# Reshaping an antibody interface on a bacterial AIG2-like protein

The starting design was an antibody Fv directed at a bacterial gamma-glutamylcyclotransferase AIG2-like domain-containing protein. All structures and binding effects described here were computed, and only experiments could confirm them.

Target sequence: MHCPLLFVYGTLRRNTGKKMPGLLAGYSDFIGYATFQGKLYEIDDYPGATPSGCPSDLVHGEVYHLREPDFLLPRLDEYEECGLGHPEPAEYSRELREVRLICGKAVAAWIYLYNRPTDKLKLMPSGDFIHLENH

Starting design: VH: QITLKESGPTLVKPTQTLTLTCSFSGFPLNPFYETVGWIRQPPGKALEWLALIEVLGTTYHTTSLKTRLTISKDTSKNQVVLTMTNMDPVDTATYYCARDIFEVLNLSNLGLIWGQGTTVTVSS VL: ELVLTQPPSVSAAPGQKVTISCSGSSSNFGNLPVSWYQQLPGTAPKLLIYDNNKRPSGIPDRFSGSKSGTSATLGITGLQTGDEADYYCGTDDSNTQELVFGGGTELTVL

Backbone model:
Amino acid sequence: MHCPLLFVYGTLRRNTGKKMPGLLAGYSDFIGYATFQGKLYEIDDYPGATPSGCPSDLVHGEVYHLREPDFLLPRLDEYEECGLGHPEPAEYSRELREVRLICGKAVAAWIYLYNRPTDKLKLMPSGDFIHLENH
Amino acid sequence: QITLKESGPTLVKPTQTLTLTCSFSGFPLNPFYETVGWIRQPPGKALEWLALIEVLGTTYHTTSLKTRLTISKDTSKNQVVLTMTNMDPVDTATYYCARDIFEVLNLSNLGLIWGQGTTVTVSS
Amino acid sequence: ELVLTQPPSVSAAPGQKVTISCSGSSSNFGNLPVSWYQQLPGTAPKLLIYDNNKRPSGIPDRFSGSKSGTSATLGITGLQTGDEADYYCGTDDSNTQELVFGGGTELTVL
Repeated sequence: MHCPLLFVYGTLRRNTGKKMPGLLAGYSDFIGYATFQGKLYEIDDYPGATPSGCPSDLVHGEVYHLREPDFLLPRLDEYEECGLGHPEPAEYSRELREVRLICGKAVAAWIYLYNRPTDKLKLMPSGDFIHLENH
Repeated sequence: QITLKESGPTLVKPTQTLTLTCSFSGFPLNPFYETVGWIRQPPGKALEWLALIEVLGTTYHTTSLKTRLTISKDTSKNQVVLTMTNMDPVDTATYYCARDIFEVLNLSNLGLIWGQGTTVTVSS
Repeated sequence: ELVLTQPPSVSAAPGQKVTISCSGSSSNFGNLPVSWYQQLPGTAPKLLIYDNNKRPSGIPDRFSGSKSGTSATLGITGLQTGDEADYYCGTDDSNTQELVFGGGTELTVL
């Protein structure tokens, strides 16, 4: 059984100023806003999140219910691997993680996590790609 | 029908470690949006929450017993396990596991489905 | 920490109506969904009401729930002797990730 939930925090979010990819528009339902316990970094003009052990580190995003996860997830994997400047090995890995819905409930959701070192990347303290950093 | 069953020893001695297993049948444990908890009830007393384990293994414990409690789950076996160290006669109670069912499409918390309970007596 | 307070006991005659209150110690309780559980003598708790006022399948409509502010109420109409039980309110405290229960209310049907 594959998890039907996807958490998005970057270019797949519906308020990024970019068109949401047709994959999500055609094959998913928006559930709600959520947070992932992690840190958000700026990579050129797109974000990457990593897990954090600190409960106050929050990445803001959106949860979608995928109607056909076995169909959609491989196509989303291609989208994330075909992103701007995507080299080998993959810049993101898809992992199953706990995210917390705004109602407080924890659910399992797929998330694309940044898979490279972050020590030289700019941290986004707000944890919110759409809510631009006030720096 | 969802059925939960607690299993483990009914008698333990003071200082021993209690291990209780919650087994699910009827429906498999939903690993993506269902939370499992343990609650106990001393004879003639109110319900006391002990611990819960969230969908991918994050755990929470009642503050007063945190150092004595461990909760884990094995989704391949449809089981959740509670371990409580250093048992004392005051820990004599009926121990329940309960499954918190969440309907994600409606953001609806369907409440707890309880096991039948297992009575544990702590006596020398 | 959130505390839920219930009356220790209530009683009424068969056929009558009774209400059982559940008061939260924190204003945050107003935003938390409340469940009610019936515990018949010698048995495990059974869900009666979830999400403040919804009944699971198989629960008769003479059981009802409501919530206003930091107080929740279980209503039982047409009381039967089989309704003698302890009744607990409960919630998931989203601030602490803890399950919280009231102290329970013993219903006697006289």

Residues are numbered sequentially along each chain. The heavy chain made most of the contacts: CDR-H1 lay against the target's N-terminus, CDR-H2 ran along target Leu96 to Glu98, and CDR-H3 reached from target Lys105 across to Ile31 and His65. Light-chain Gln97 hydrogen-bonded to target Arg100.

## Step 1

Heavy-chain phenylalanine 32 was mutated to tryptophan. The phenylalanine had rested against target Met1 to Pro4, Leu96 and Ala108, with a backbone hydrogen bond to Ala108.

Predicted binding improved, and this became the current lead. Tryptophan kept all those contacts except Met1, while heavy-chain Tyr33 gained a backbone hydrogen bond to target Lys105. The larger ring probably covered this mostly nonpolar patch better.

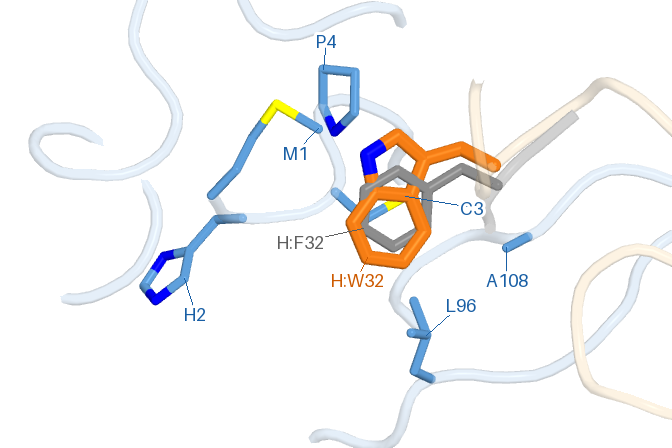
Heavy-chain phenylalanine 32 (old, gray) to tryptophan (new, orange), with target Met1 to Pro4, Leu96 and Ala108 in blue. Each close-up shows one of several predicted models, with close polar atoms joined by dashes; the description keeps to bonds found in a majority of the models.

## Step 2

Three heavy-chain mutations came together: tryptophan 32 to asparagine, threonine 35 to tyrosine and phenylalanine 102 to glutamine. Trp32 had covered the N-terminal patch, Thr35 had grazed target Lys105, and Phe102 had lain against target Leu101, Cys103 and Lys105.

The predicted loss was large, and the lead stood. The variant could not be placed reliably. Replacing two aromatic rings with polar amides plausibly removed important hydrophobic packing.

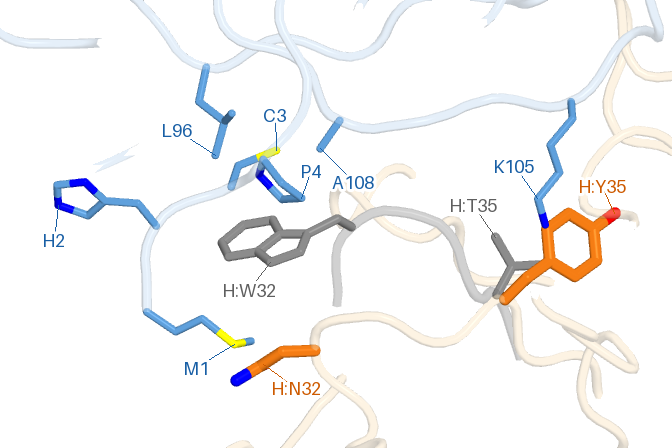
Heavy-chain tryptophan 32 to asparagine and threonine 35 to tyrosine, overlaid on the earlier pose near target Pro4, Lys105 and Ala108.

## Step 3

This step changed heavy-chain leucine 56 to asparagine, threonine 58 to lysine and aspartate 100 to glutamate. Leu56 had touched target Leu96 to Glu98 and Ala108, Thr58 had hydrogen-bonded to target Glu98, and Asp100 had formed a salt bridge with target Lys105.

By the model, the variant was far less likely to bind, and it was dropped. No dependable pose emerged, so disturbed strand packing or salt-bridge geometry remained only possible causes.

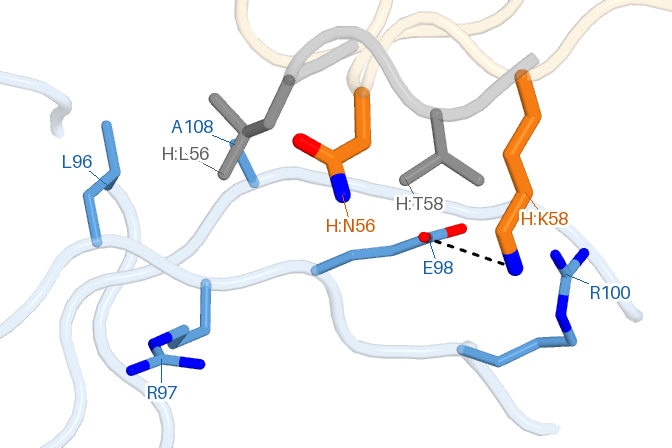
Heavy-chain leucine 56 to asparagine and threonine 58 to lysine, near target Leu96 to Glu98.

## Step 4

Heavy-chain tryptophan 32, heavy-chain leucine 107 and light-chain proline 33 were each mutated to glycine. The tryptophan had covered the target's N-terminus, the leucine had touched target Ile31, and the proline had no lasting contact.

Predicted binding was greatly reduced, leaving the lead in place. The pose was uncertain. Glycine offers no side chain and loosens loops, either of which could have hurt.

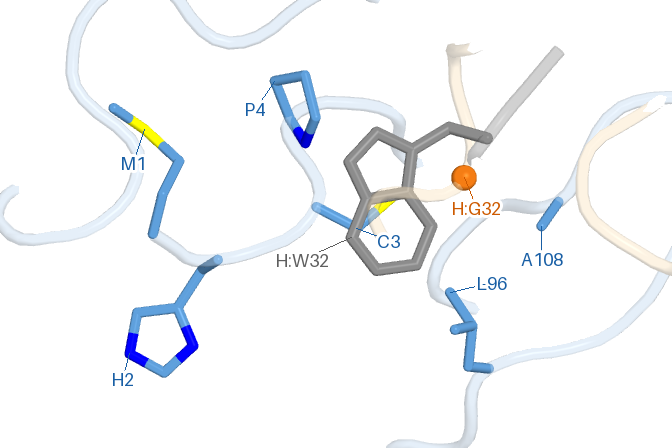
Heavy-chain tryptophan 32 to glycine, beside target Met1 to Pro4, Leu96 and Ala108.

## Step 5

Heavy-chain glutamate 34 went to aspartate and tyrosine 60 to arginine. In the lead, they had only brushed target Lys105 and Arg100, respectively.

Predicted binding was essentially unchanged, and neither mutation was kept. Asp34 still grazed target Lys105, while Arg60 put positive charge near target Arg100. These marginal contacts apparently tolerated the changes.

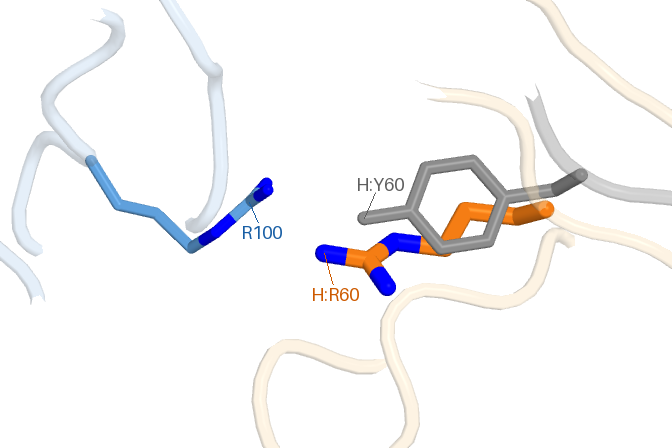
Heavy-chain tyrosine 60 to arginine, beside target Arg100.

## Step 6

The mutations were heavy-chain leucine 29 to glutamate, tryptophan 32 to glycine and leucine 112 to tryptophan. Only Trp32 had touched the target consistently.

A large predicted loss followed, and the variant was discarded. Its placement was unreliable, but the pattern of steps 2 and 4 again pointed to the missing ring at position 32.

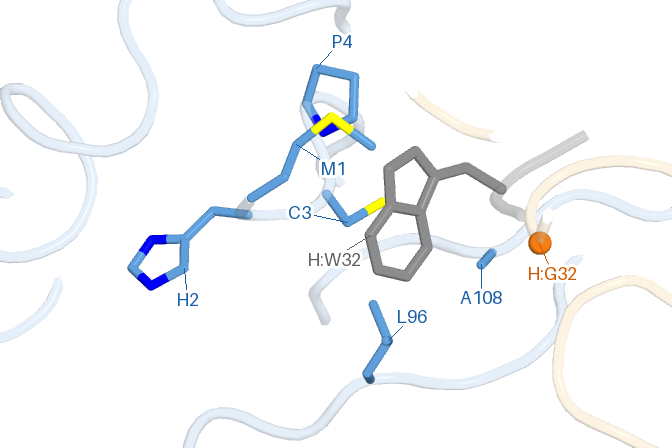
Heavy-chain tryptophan 32 to glycine, overlaid on the earlier pose near target Met1 to Pro4.

## Step 7

Heavy-chain tyrosine 60, in faint contact with target Arg100, was mutated to histidine.

A predicted gain made this the current lead. Histidine touched the arginine just as lightly, so the contacts did not explain the result.

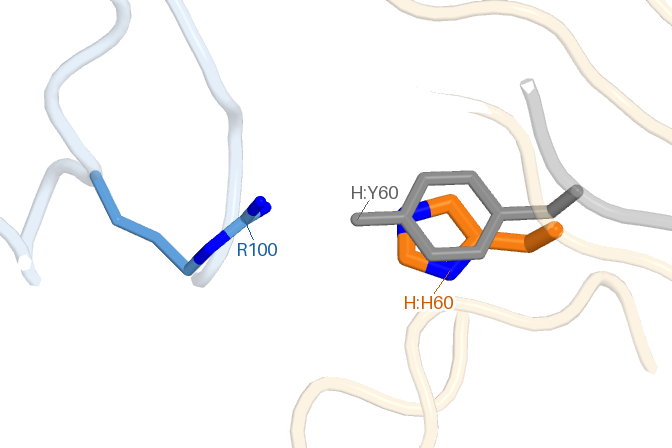
Heavy-chain tyrosine 60 to histidine, beside target Arg100.

## Step 8

Heavy-chain glutamate 103 was changed to aspartate and leucine 105 to tyrosine. The glutamate had no stable target partner, while the leucine had leaned on target His65.

Predicted binding improved, and both mutations were carried forward. Tyr105 packed against target Ile31 and His65 and hydrogen-bonded to the latter, although light-chain Gln97 lost its bond to target Arg100. A ring bearing a hydroxyl plausibly suited this mixed surface. Asp103 made no steady contact, but an indirect contribution remained possible.

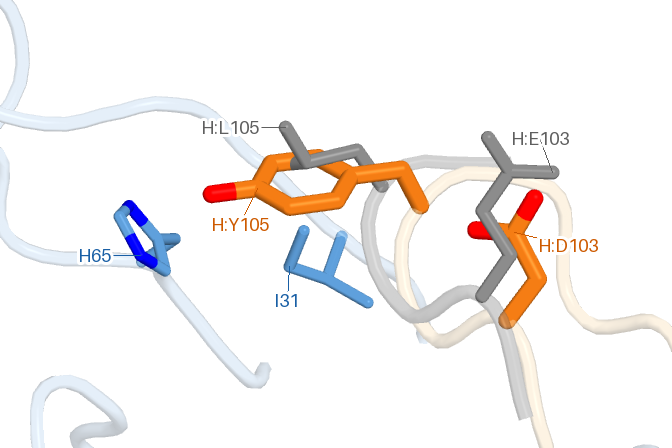
Heavy-chain leucine 105 to tyrosine and glutamate 103 to aspartate, with target Ile31 and His65.

## Step 9

This step took heavy-chain tyrosine 33 to arginine, threonine 35 to alanine and leucine 107 to isoleucine. In the lead, Tyr33 had touched target Val107, Thr35 had hydrogen-bonded to target Lys105, and Leu107 had met target Leu101.

The model made binding less likely, so the lead stayed. Arg33 and Ala35 lost steady contact, and Ile107 met target Ile31 as heavy-chain Tyr105 left it. New light-chain bonds to target Lys105 and Arg100 apparently could not compensate.

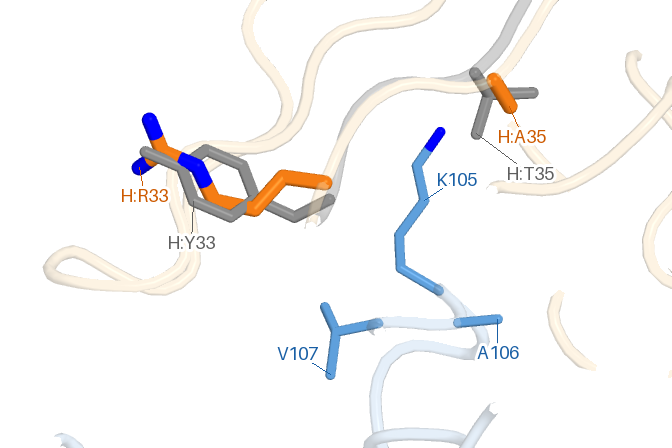
Heavy-chain tyrosine 33 to arginine and threonine 35 to alanine, near target Lys105 to Val107.

## Step 10

Heavy-chain valine 55 to tryptophan and threonine 58 to arginine were combined with light-chain serine 94 to alanine. Val55 had nestled against target Glu98, Val107 and Ala108, Thr58 had hydrogen-bonded to target Glu98, and Ser94 had skimmed target Cys103 and Gly104.

Predicted binding fell sharply, and none was kept. Arg58 formed a salt bridge with target Glu98, but Trp55 made only glancing contacts, and heavy-chain Glu54 and Thr35 lost their bonds to target Arg100 and Lys105. The tryptophan may have been too bulky for the valine's niche.

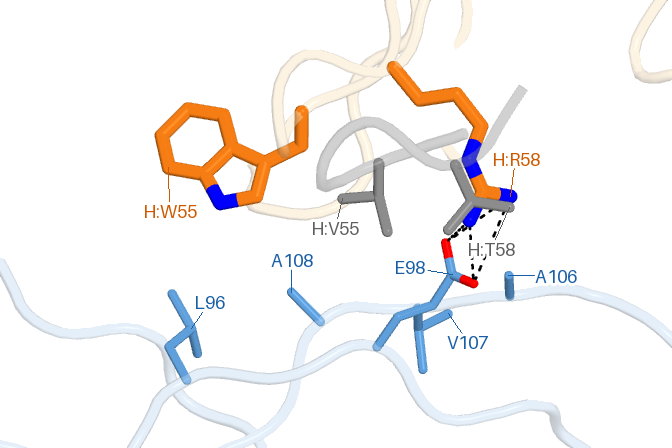
Heavy-chain valine 55 to tryptophan and threonine 58 to arginine, near target Glu98, Val107 and Ala108.

## Step 11

Heavy-chain tyrosine 105 reverted to leucine, alongside heavy-chain asparagine 106 to serine and light-chain aspartate 92 to tyrosine. Only Tyr105 had engaged the target, at Ile31 and His65.

Predicted binding stayed about level, and the lead was retained. Leu105 kept only the packing against target His65, while light-chain Tyr92 reached target Gly104. The new contact may have offset those lost.

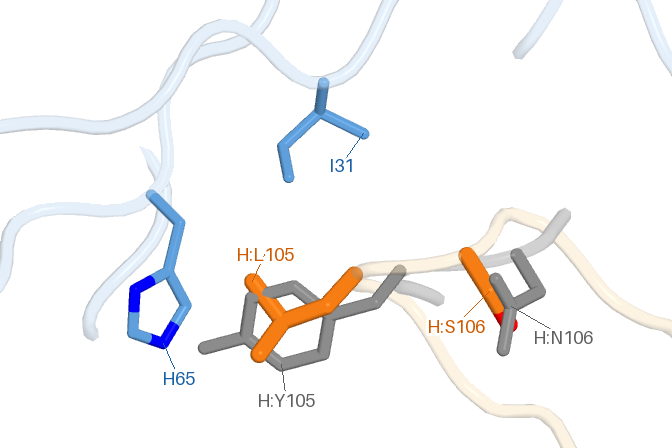
Heavy-chain tyrosine 105 to leucine and asparagine 106 to serine, with target Ile31 and His65.

## Step 12

Heavy-chain valine 104 went to isoleucine, heavy-chain leucine 110 to lysine and light-chain serine 94 to threonine. Val104 had scarcely reached target Leu5 and Ile31, Ser94 had grazed target Cys103 and Gly104, and Leu110 had no regular contact.

This variant was more likely to bind, by the model, and became the current lead. Ile104 settled against target Ile31, Thr94 met target Gly104, and light-chain Gln97 regained its bond to target Arg100, though heavy-chain Trp32 left target Leu96. Slightly larger side chains probably closed small gaps, but no mutation was tested alone.

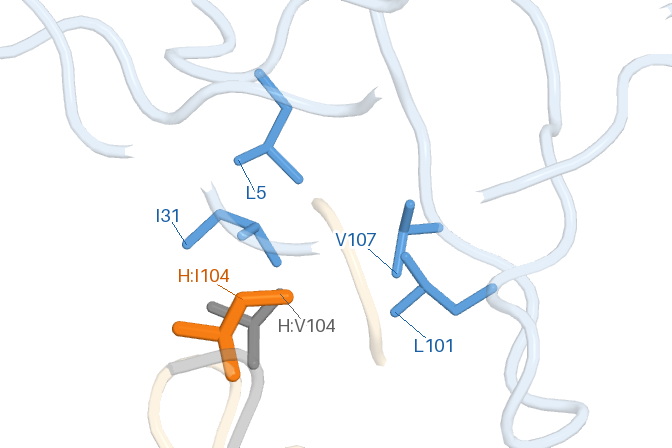
Heavy-chain valine 104 to isoleucine, near target Leu5, Ile31, Leu101 and Val107.

## Step 13

Heavy-chain threonine 58 was mutated to arginine by itself. It had held target Glu98 through backbone and side-chain hydrogen bonds.

Predicted binding was reduced, so threonine stayed. Arginine made a salt bridge with the glutamate, but the backbone bonds from heavy-chain residues 56 to 58 disappeared. The charge pair seemed worth less than the network it displaced.

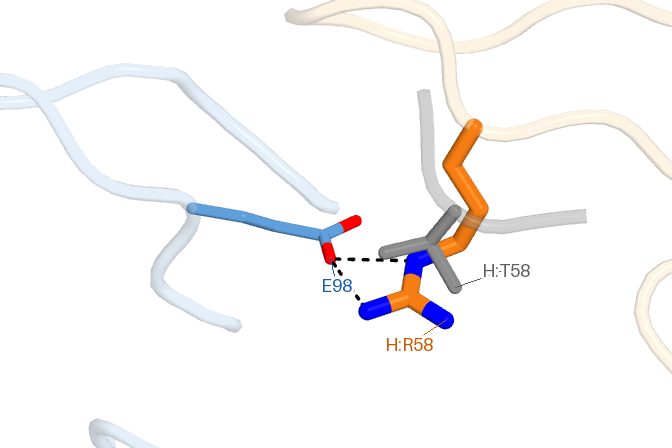
Heavy-chain threonine 58 to arginine, beside target Glu98.

## Step 14

The heavy chain received tryptophan 32 to threonine, tyrosine 33 to aspartate and phenylalanine 102 to tyrosine. Trp32 had covered target His2 to Pro4, Tyr33 had contacted target Lys105 and Val107, and Phe102 had touched target Leu101, Cys103 and Lys105.

The result was a large predicted loss, and the lead remained. Tyr102 preserved its predecessor's contacts, whereas Thr32 only brushed target Ala108 and Asp33 lost steady contact. Removing the CDR-H1 rings was therefore the likelier cause.

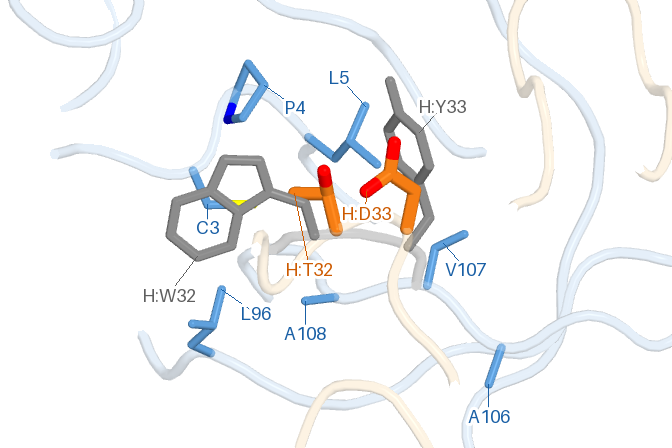
Heavy-chain tryptophan 32 to threonine and tyrosine 33 to aspartate, near target Cys3, Pro4, Val107 and Ala108.

## Step 15

Heavy-chain leucine 29 to glutamate accompanied light-chain asparagine 28 to lysine and aspartate 92 to glutamine. None of the old residues had touched the target consistently.

Predicted binding improved, and all three entered the current lead. The new residues also lacked steady contacts, but heavy-chain Tyr33 gained packing against target Leu5. The effect was presumably indirect, and its source was unclear.

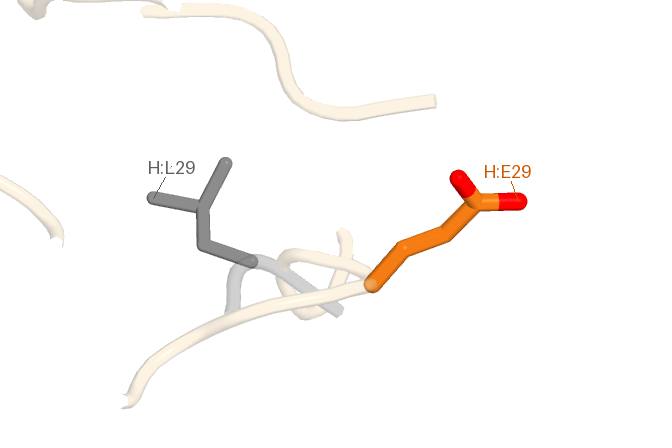
Heavy-chain leucine 29 to glutamate, with the old binder overlaid on the new pose and no target residue near enough to draw.

## Step 16

Heavy-chain leucine 56 was mutated to isoleucine. The leucine had lain against target Leu96 to Glu98 and Ala108, with a backbone hydrogen bond to Glu98.

The change brought a predicted loss and was not kept. Isoleucine retained those contacts, but heavy-chain Gly57 and Thr58 lost their backbone bonds to target Glu98, and heavy-chain Tyr33 left target Leu5. Branching closer to the backbone may have distorted the loop.

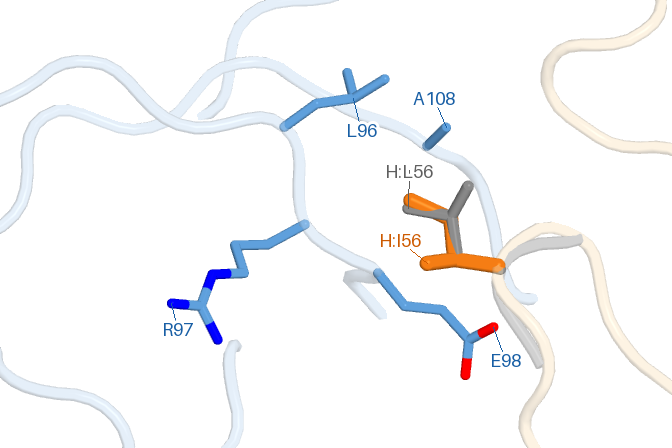
Heavy-chain leucine 56 to isoleucine, near target Leu96 to Glu98 and Ala108.

## The final design

The lead from step 15 was the best overall, with a large predicted gain over the start. It carried heavy-chain Glu29, Trp32, His60, Asp103, Ile104, Tyr105 and Lys110, plus light-chain Lys28, Gln92 and Thr94.

Final design: VH: QITLKESGPTLVKPTQTLTLTCSFSGFPENPWYETVGWIRQPPGKALEWLALIEVLGTTHHTTSLKTRLTISKDTSKNQVVLTMTNMDPVDTATYYCARDIFDIYNLSNKGLIWGQGTTVTVSS VL: ELVLTQPPSVSAAPGQKVTISCSGSSSKFGNLPVSWYQQLPGTAPKLLIYDNNKRPSGIPDRFSGSKSGTSATLGITGLQTGDEADYYCGTQDTNTQELVFGGGTELTVL

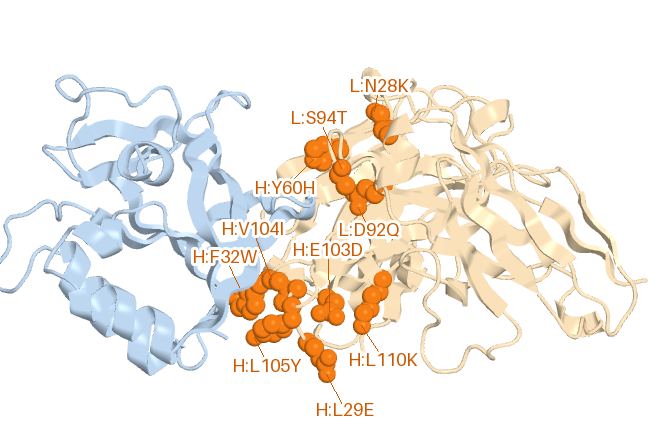
The final complex, with the target pale blue, the binder pale orange and side chains that differ from the start as orange spheres.

## What this target wants

The predictions favored aromatic rings at heavy-chain positions 32 and 33, with tryptophan over the target's N-terminus and tyrosine against target Leu5 and Val107. Along the strand around target Glu98, they favored heavy-chain Val55, Leu56, Gly57 and Thr58, combining compact packing with backbone hydrogen bonds.

The best-predicted designs also kept acidic heavy-chain Glu54 and Asp100 opposite target Arg100 and Lys105. In CDR-H3, they placed Phe102 against target Leu101, Ile104 against target Ile31 and Tyr105 at target His65, although these positions were only changed in combinations.

The predictions argued against small or polar replacements for heavy-chain Trp32, and probably against bulk at position 55. They also disfavored disturbing the backbone bonds to target Glu98, even for a new salt bridge or a seemingly conservative swap.